User: My nanobody covers a patch of beta-hydroxyacyl-ACP dehydratase where strands, helices and loops meet.

Target: MAVMIDPKTLIPHREPFLFVDRIEKADHDGIVGYRRFPAGEAFFAGHFPGYPVVPGVILLETMAQVGGAGMKIIDPDRPPIYYFASMEKVRFRRQVRPGEEVRVEVTNLRTGKTAVRQAGKAYVGTEIAAEAEWMILSA

Starting binder: EVQLVESGGGLVQTGGSLRLSCTASGSISRFSYMGWYRQVPGTQYELVAGIFGDTNKGYEDSVKGRFTISRDNAKNTLYLQMNSLKPEDTGMYYCAGLDRKTLKWSWGQGTQVTVSS

Predicted structure:
């Protein structure tokens, strides 16, 4: 049985900047989360008129939010605010359109007191839409 | 090993209220996250409400404004106050907790909530 957790209990992000619908599971190795961008998302009006596509940078933010939720689960006392220190190996492999379910898998590469290194992949079905590595610092 | 036991379910008319309790045999503080889940016959489990620690709460849209989750670590009890109940809220309600150290889930056996029209 897959246990779903509300990301609002794990990370401080809220509308209009919360891009995770559910967290499926987490352990010390990583976390899985889900997002379906509704057609009504405000940025679709400008990105692009008549041709709505989820911006690549929003997919990166989505993956980082999933990663942050996972860190809260494995380290409950960690401060909820964190900052990007770096982002590497960024690849975008297909567009994500409104209504498509995005499954995000984040792997914990290194977990320190103040710095965490993670890698993420965003899927639509079996296809990779985006992937990256990043480092975050706890405040 | 901690056992979770739900109580407070029953039959209630539309518009009514119920308060569910989930009591732990050991210290409830071992759970970083606790939640209420419900299963409508023929469907998967649905997250109803969750709480991380004692202050970070989240609710499914369908129950927001009507249900309130809370936990009282001194009484080793998780609560779900359910107001303005609807027939769609009918189901078996389960309490679950995520052990902060082992990251394993503990589940209760469930308590039935039936909302009549």
């Amino acid at each position: 049985m897959a246990v779903m957790i509300d990301p609002k209990t794990l990370i401080p992000h809220r509308e209009p900047f919360l891009f995770v619908d559910r967290i499926e599971k987490a352990d010390h190795d990583g976390i899985v989360g889900y997002r379906r961008f509704p057609a009504g998302e405000a940025f679709f009006a400008g990105h692009f008129p008549g041709y709505p596509v989820v911006p690549g940078v929003i997919l990166l933010e989505t993956m980082a939010q999933v990663g942050g939720a996972g860190m809260k689960i494995i380290d409950p006392d960690r401060p909820p605010i964190y900052y990007f220190a770096s982002m590497e190996k960024v690849r975008f492999r297909r567009q994500v359109r409104p209504g498509e379910e995005v499954r995000v898998e984040v792997t914990n590469l290194r977990t320190g007191k103040t710095a965490v290194r993670q890698a993420g992949k965003a899927y639509v079905g079996t296809e990779i839409a985006a992937e990256a590595e990043w480092m975050i610092l706890s405040a | 090993e901690v056992q979770l036991v739900e109580s407070g379910g029953g039959l209630v008319q539309t518009g009514g209220s119920l308060r569910l309790s989930c009591t732990a045999s050991g210290s409830i503080s071992r759970f970083s996250y606790m939640g209420w889940y419900r299963q409508v016959p023929g469907t998967q489990y649905e997250l109803v409400a969750g709480i991380f620690g004692d202050t970070n709460k989240g609710y499914e849209d369908s129950v927001k404004g009507r249900f309130t989750i809370s936990r009282d670590n001194a009484k080793n009890t998780l609560y779900l106050q359910m107001n303005s109940l609807k027939p769609e809220d009918t189901g078996m309600y389960y309490c679950a907790g995520l052990d902060r150290k082992t990251l394993k889930w503990s589940w209760g056996q469930g308590t039935q909530v039936t909302v009549s029209s």

Model: Every structure and outcome here is a computed prediction, not a measurement. Numbering runs sequentially along each chain, without an antibody scheme.

User: Binder Gly58 grazes target Asp6 and Thr9, while binder Leu103 rests on target Asp27, His28 and Ile74. Would G58A/L103G bind better or worse?

Model: Better, by prediction, so it becomes the baseline. Ala58 meets target Asp6 and Lys8, while Gly103 makes little contact. Binder Trp105 gains hydrogen bonds to target Lys25 and Asp27, perhaps outweighing one that binder Tyr59 loses. Neither swap can be credited alone.

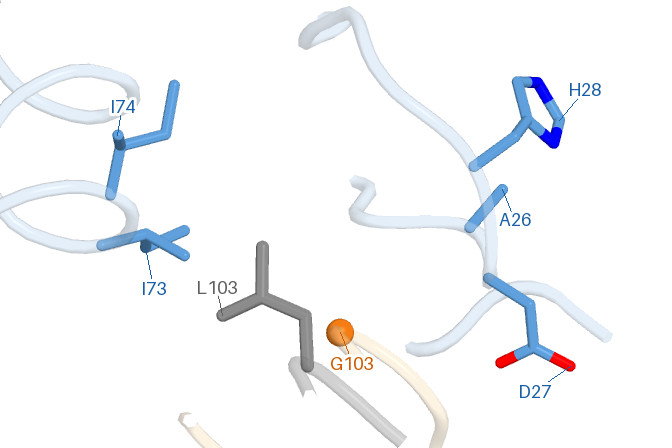
L103G near target Asp27, His28 and Ile74, with the old side chain gray, the new orange and the target blue. Dashes in these pictures mark polar contacts in a single prediction; the description keeps to bonds found in a majority of the models.

User: Binder Ser32 brushes target Ile73; binder Gly50 skims target Thr9, which binder Asn56 leans on. Would ordering S32Y/G50K/N56P give me a better binder?

Model: No, a far worse one is predicted. No reliable pose emerges, so contacts cannot explain why.

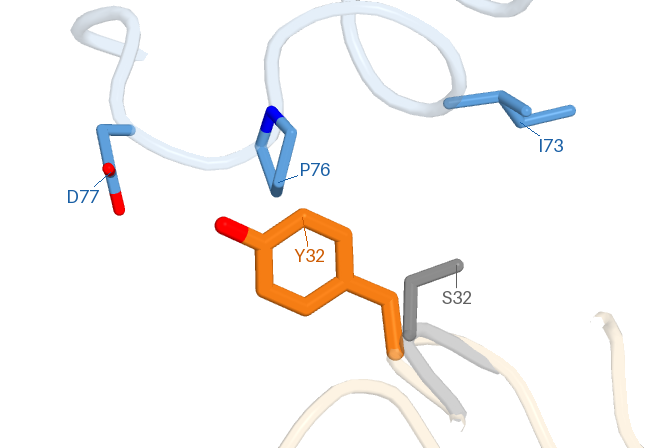
S32Y, overlaid on the earlier pose, near target Ile73 and Pro76.

User: Binder Tyr33 contacts target Ile5 and Thr9; binder Leu98 meets target Lys25, which binder Gly103 grazes. Say we engineer Y33R/L98E/G103I: gain, loss or no change?

Model: A large predicted loss, with no dependable pose. Putting charges at two packing positions may be costly.

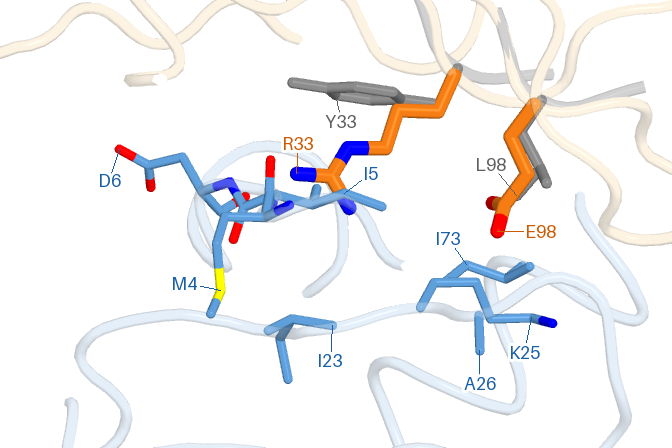
Y33R/L98E, overlaid on the earlier pose, near target Ile5 and Lys25.

User: Binder Leu98 lies against target Lys25, and binder Lys104 against target Asp27. Is complex formation favoured or disfavoured by L98I/K104R?

Model: Favoured in the prediction, and both swaps carry forward. Ile98 meets target Ile73, and Arg104 forms a salt bridge with target Asp27. Binder Gly103 adds a backbone hydrogen bond to target Lys25. Nonpolar packing and charge pairing may both help.

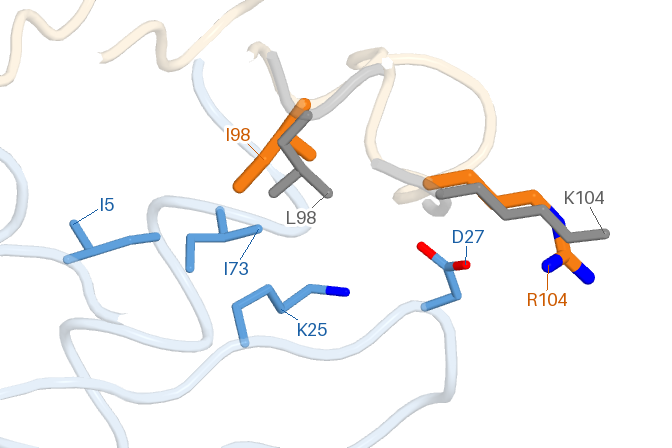
L98I/K104R near target Lys25, Asp27 and Ile73.

User: Binder Asn56 now just brushes target Thr9. Binder Trp105 covers target Val3 and Ile5 and hydrogen-bonds to Lys25 and Asp27. Would N56Y/W105F bind better or worse?

Model: Far worse, as modelled, with no trustworthy pose. Phenylalanine lacks the ring NH that bonds to the target backbone, though Tyr56 may also hurt.

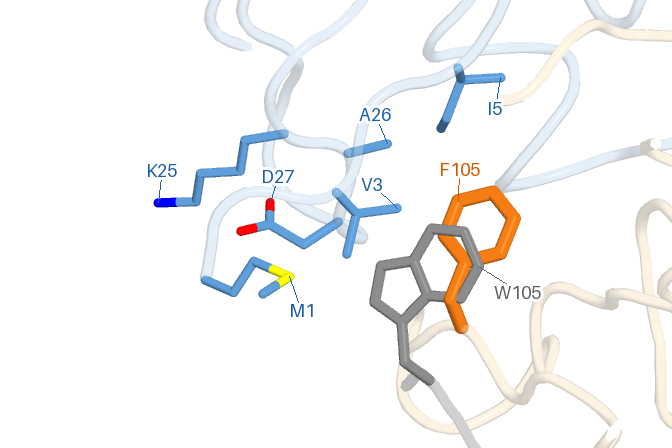
W105F near target Val3, Ile5 and Lys25.

User: Binder Phe52 sits against target Thr9, Leu10, Lys72 and Pro76, and binder Ala58 against target Asp6. Would F52N/A58N give me a better binder?

Model: No, a much worse one is expected. Its placement is uncertain, but polar asparagine plausibly replaces the ring's packing poorly.

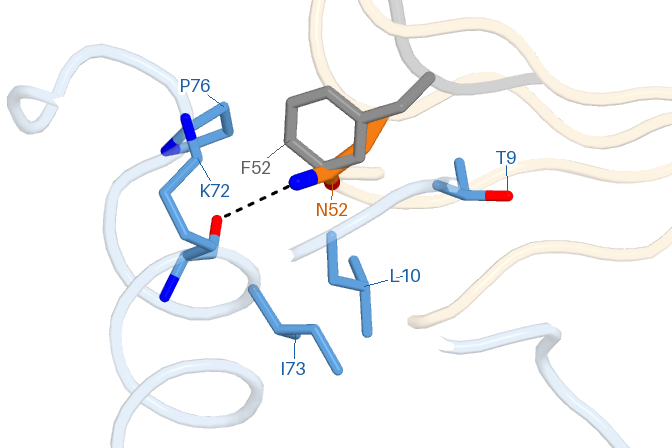
F52N near target Leu10, Lys72 and Pro76.

User: Binder Gly50 skims target Thr9, at the patch under binder Phe52. Gain or loss from G50N/F52D?

Model: A large computed loss, without a settled pose. Burying a carboxylate beside target Leu10 is probably unfavourable.

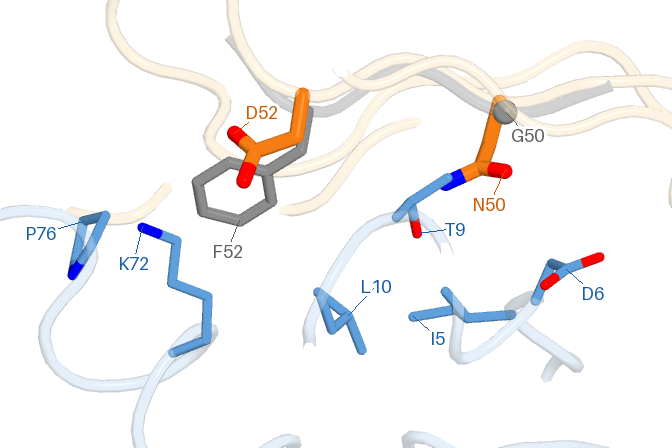
G50N/F52D, overlaid on the earlier pose, near target Thr9 and Leu10.

User: Binder Tyr33 and Phe52 both touch target Thr9. Does Y33W/F52R favour or disfavour the complex?

Model: It is strongly disfavoured in the prediction, and no clear pose emerges. Extra bulk or buried charge could be responsible.

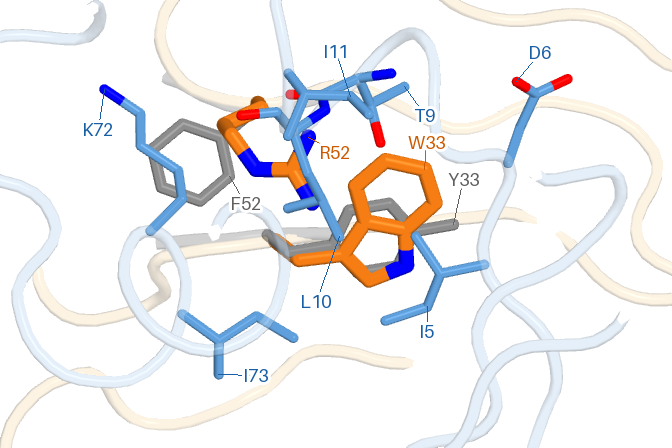
Y33W/F52R, overlaid on the earlier pose, near target Ile5, Thr9 and Leu10.

User: Binder Ile98 touches target Ile73, while binder Gly103 and Trp105 hydrogen-bond to target Lys25. Would I98L/G103L/W105F bind better or worse?

Model: Worse than the baseline, by prediction. Leu98 keeps target Ile73, Leu103 meets target Asp27 and Ile74, and Phe105 still covers target Val3 and Ile5. The hydrogen bonds from positions 103 and 105 vanish, suggesting that packing alone cannot replace them.

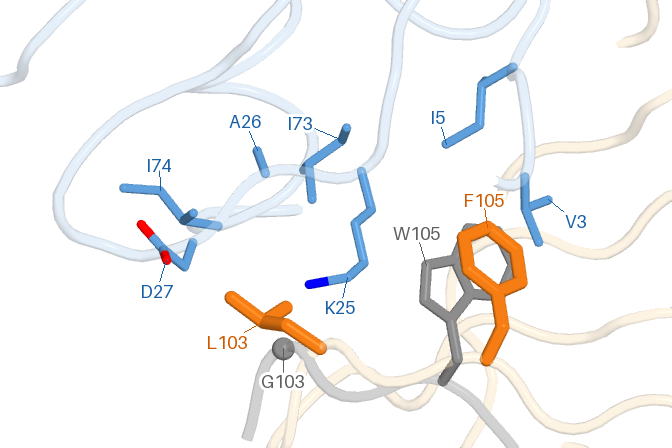
G103L/W105F near target Ile5, Lys25 and Asp27.

User: Binder Ala58 rests on target Asp6, and binder Gly103 bonds to target Lys25. Would ordering A58F/G103V improve my binder?

Model: No, it is predicted to be far worse. No reliable pose appears; a phenyl ring may simply not fit where a methyl does.

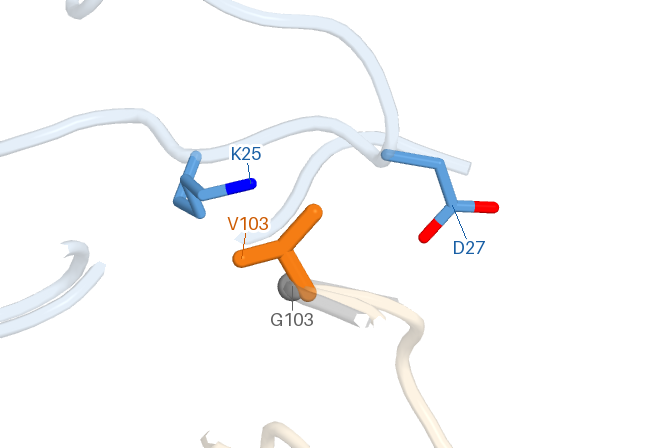
G103V, overlaid on the earlier pose, near target Lys25 and Asp27.

User: Binder Tyr33 and Phe52 press on target Thr9, which binder Gly50 skims. Say we engineer Y33W/G50L/F52D: gain or loss?

Model: A large modelled loss, with the pose unresolved. Asp52 is again a suspect, though it is never tried alone.

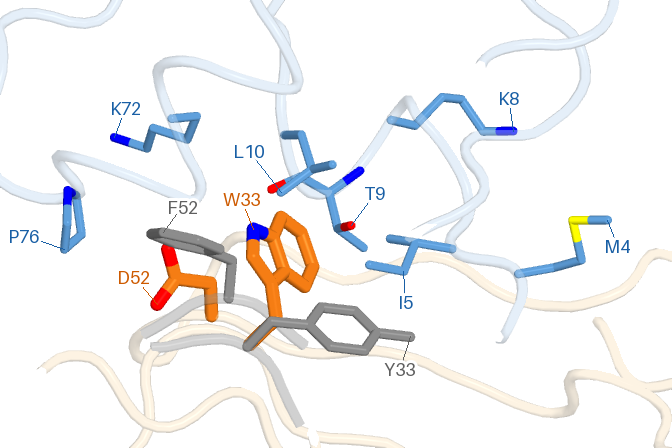
Y33W/F52D, overlaid on the earlier pose, near target Ile5, Thr9 and Leu10.

User: Binder Phe52 covers the target's Leu10 patch, binder Gly53 has no steady contact, and binder Gly103 bonds to target Lys25. Is the complex favoured or disfavoured by F52L/G53N/G103E?

Model: Favoured, as computed, making this variant the baseline. Leu52 keeps target Thr9, Leu10 and Lys72, while Asn53 finds no steady partner. Glu103 forms a salt bridge with target Lys25 and touches Asp29 and Ile74. Binder Ser32 gains a hydrogen bond to target Ile73's backbone, although binder Glu60 and Arg104 lose their salt bridges. Preserved nonpolar packing plus the new polar pairings likely explain the gain.

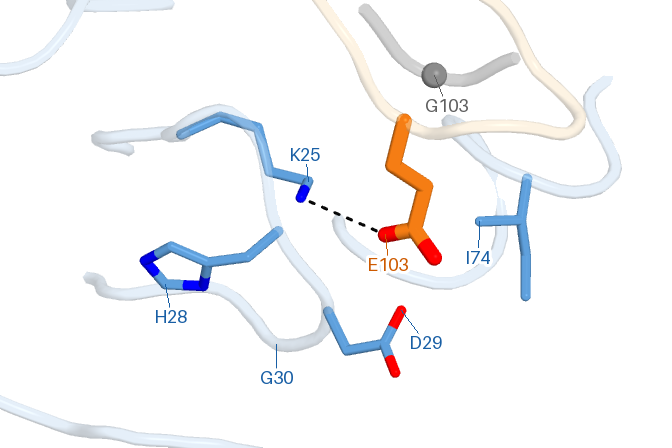
G103E near target Lys25, Asp29 and Ile74.

User: Binder Asn56 brushes target Thr9, and binder Glu103 pairs with target Lys25. Would N56E/E103T bind better or worse?

Model: Far worse, by prediction. Glu56 meets target Thr9, and Thr103 meets target Asp27, His28 and Ile74. The salt bridge and binder Ser32's hydrogen bond disappear, which probably outweighs those contacts.

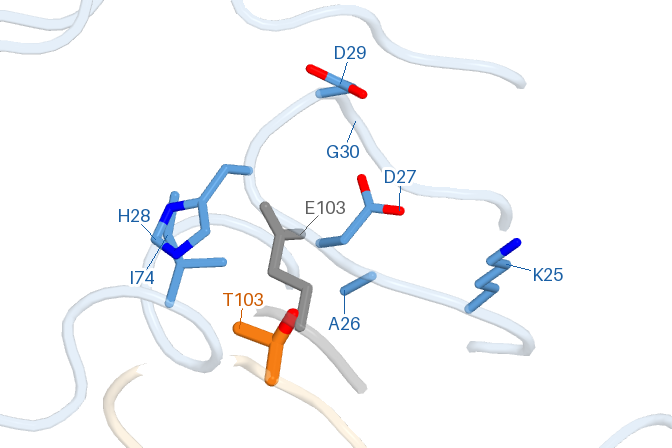
E103T near target Lys25, Asp27 and His28.

User: Binder Ser32 bonds to target Ile73, and binder Glu103 to target Lys25. Would S32A/E103V give me a better binder?

Model: No, a worse one is expected. Ala32 keeps only target Pro76, and Val103 only target Ile74. Neither side chain can make the old polar bonds, the likely cost.

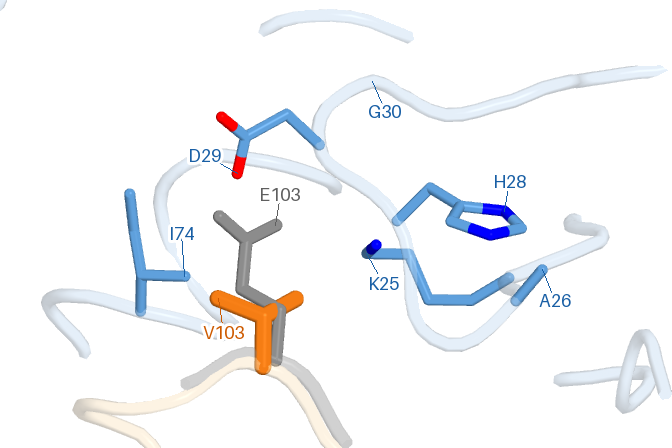
E103V near target Lys25 and Ile74.

User: Binder Ile98 contacts target Ile73 and Lys25, the partner of binder Glu103. Gain or loss from I98L/E103L?

Model: A large predicted loss. Leu98 hardly reaches target Ile73, and Leu103 meets target Asp27 and Ile74 without a salt bridge. Binder Ser32 also lets go of target Ile73, so several losses probably add up.

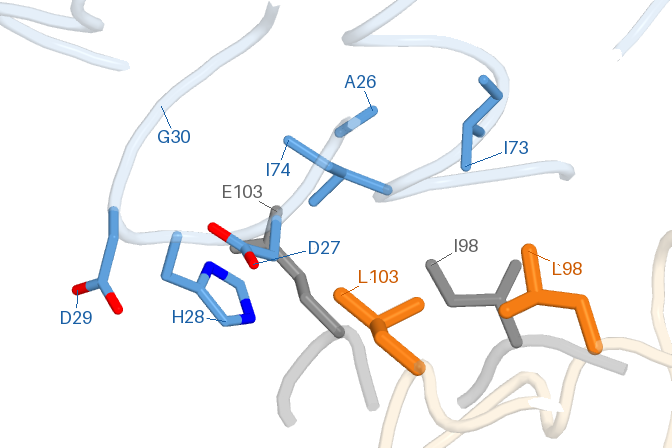
I98L/E103L near target Asp27, Ile73 and Ile74.

User: Binder Ala58 touches target Asp6, Lys8 and Thr9; binder Ile98 meets target Ile73; binder Arg100 pairs with target Asp77. Does A58G/I98L/R100Y favour or disfavour the complex?

Model: It is strongly disfavoured, as modelled, leaving no dependable pose. Removing a methyl and a charge pair could both contribute.

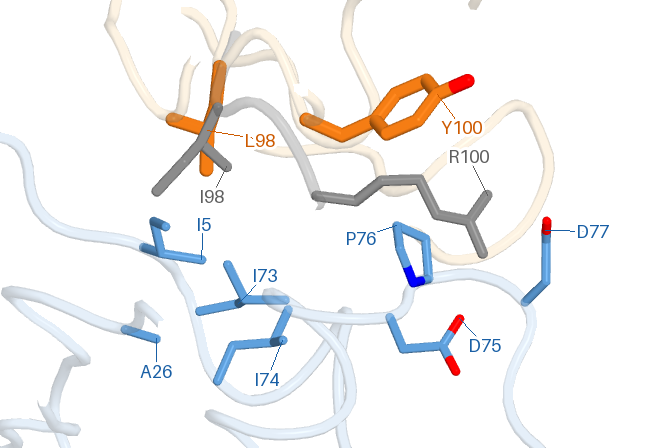
I98L/R100Y, overlaid on the earlier pose, near target Ile73, Pro76 and Asp77.

User: Binder Leu52 covers target Thr9, Leu10 and Lys72, while binder Asn56 and Tyr59 graze target Thr9 and Asp6 respectively. Would L52G/N56T/Y59F bind better or worse?

Model: Far worse in the prediction, with uncertain placement. Glycine probably leaves the leucine's patch uncovered.

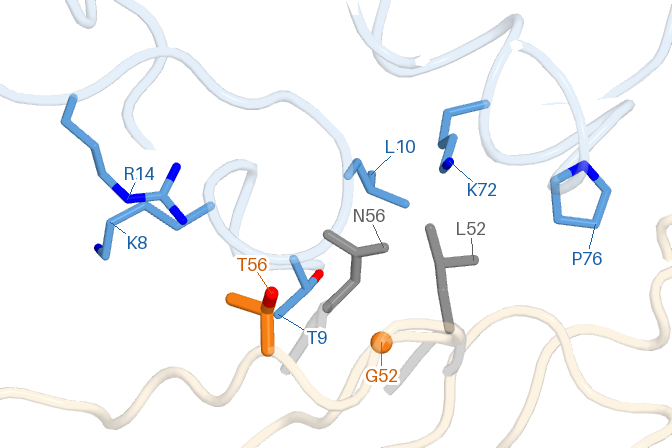
L52G/N56T near target Thr9, Leu10 and Lys72.

User: Which design is best overall, and what does this target want?

Model: The best carries F52L/G53N/G58A/L98I/L103E/K104R and is predicted to bind far better than the start: EVQLVESGGGLVQTGGSLRLSCTASGSISRFSYMGWYRQVPGTQYELVAGILNDTNKAYEDSVKGRFTISRDNAKNTLYLQMNSLKPEDTGMYYCAGIDRKTERWSWGQGTQVTVSS

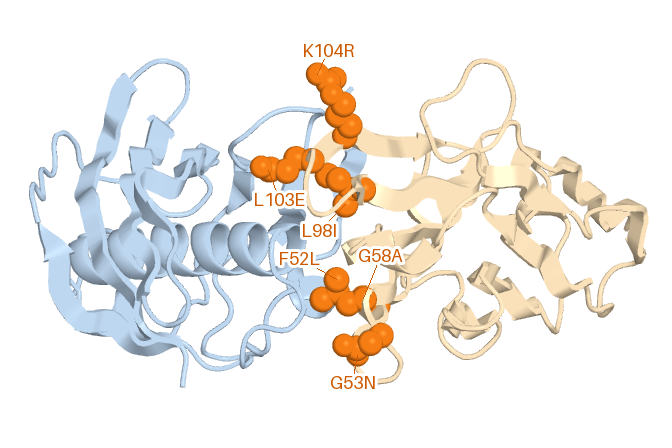
The final complex, with the target pale blue, the binder pale orange and changed side chains as orange spheres.

The predictions favour a nonpolar core: binder Tyr33, Tyr37, Leu47 and Trp105 over the target's Val3 to Thr9 stretch, leucine or phenylalanine at binder position 52, a small alanine at 58 and isoleucine at 98.

Around it, they favour matched polar groups: binder Glu103 with target Lys25, binder Arg100 with target Asp77, and hydrogen bonds from binder Ser32, Tyr37 and Trp105 to the target backbone.

They argue against polar residues or glycine at binder position 52, enlarging Gly50, and replacing Tyr33, Asn56, Glu103 or Trp105. Because every variant combines swaps, each single-position preference remains an inference.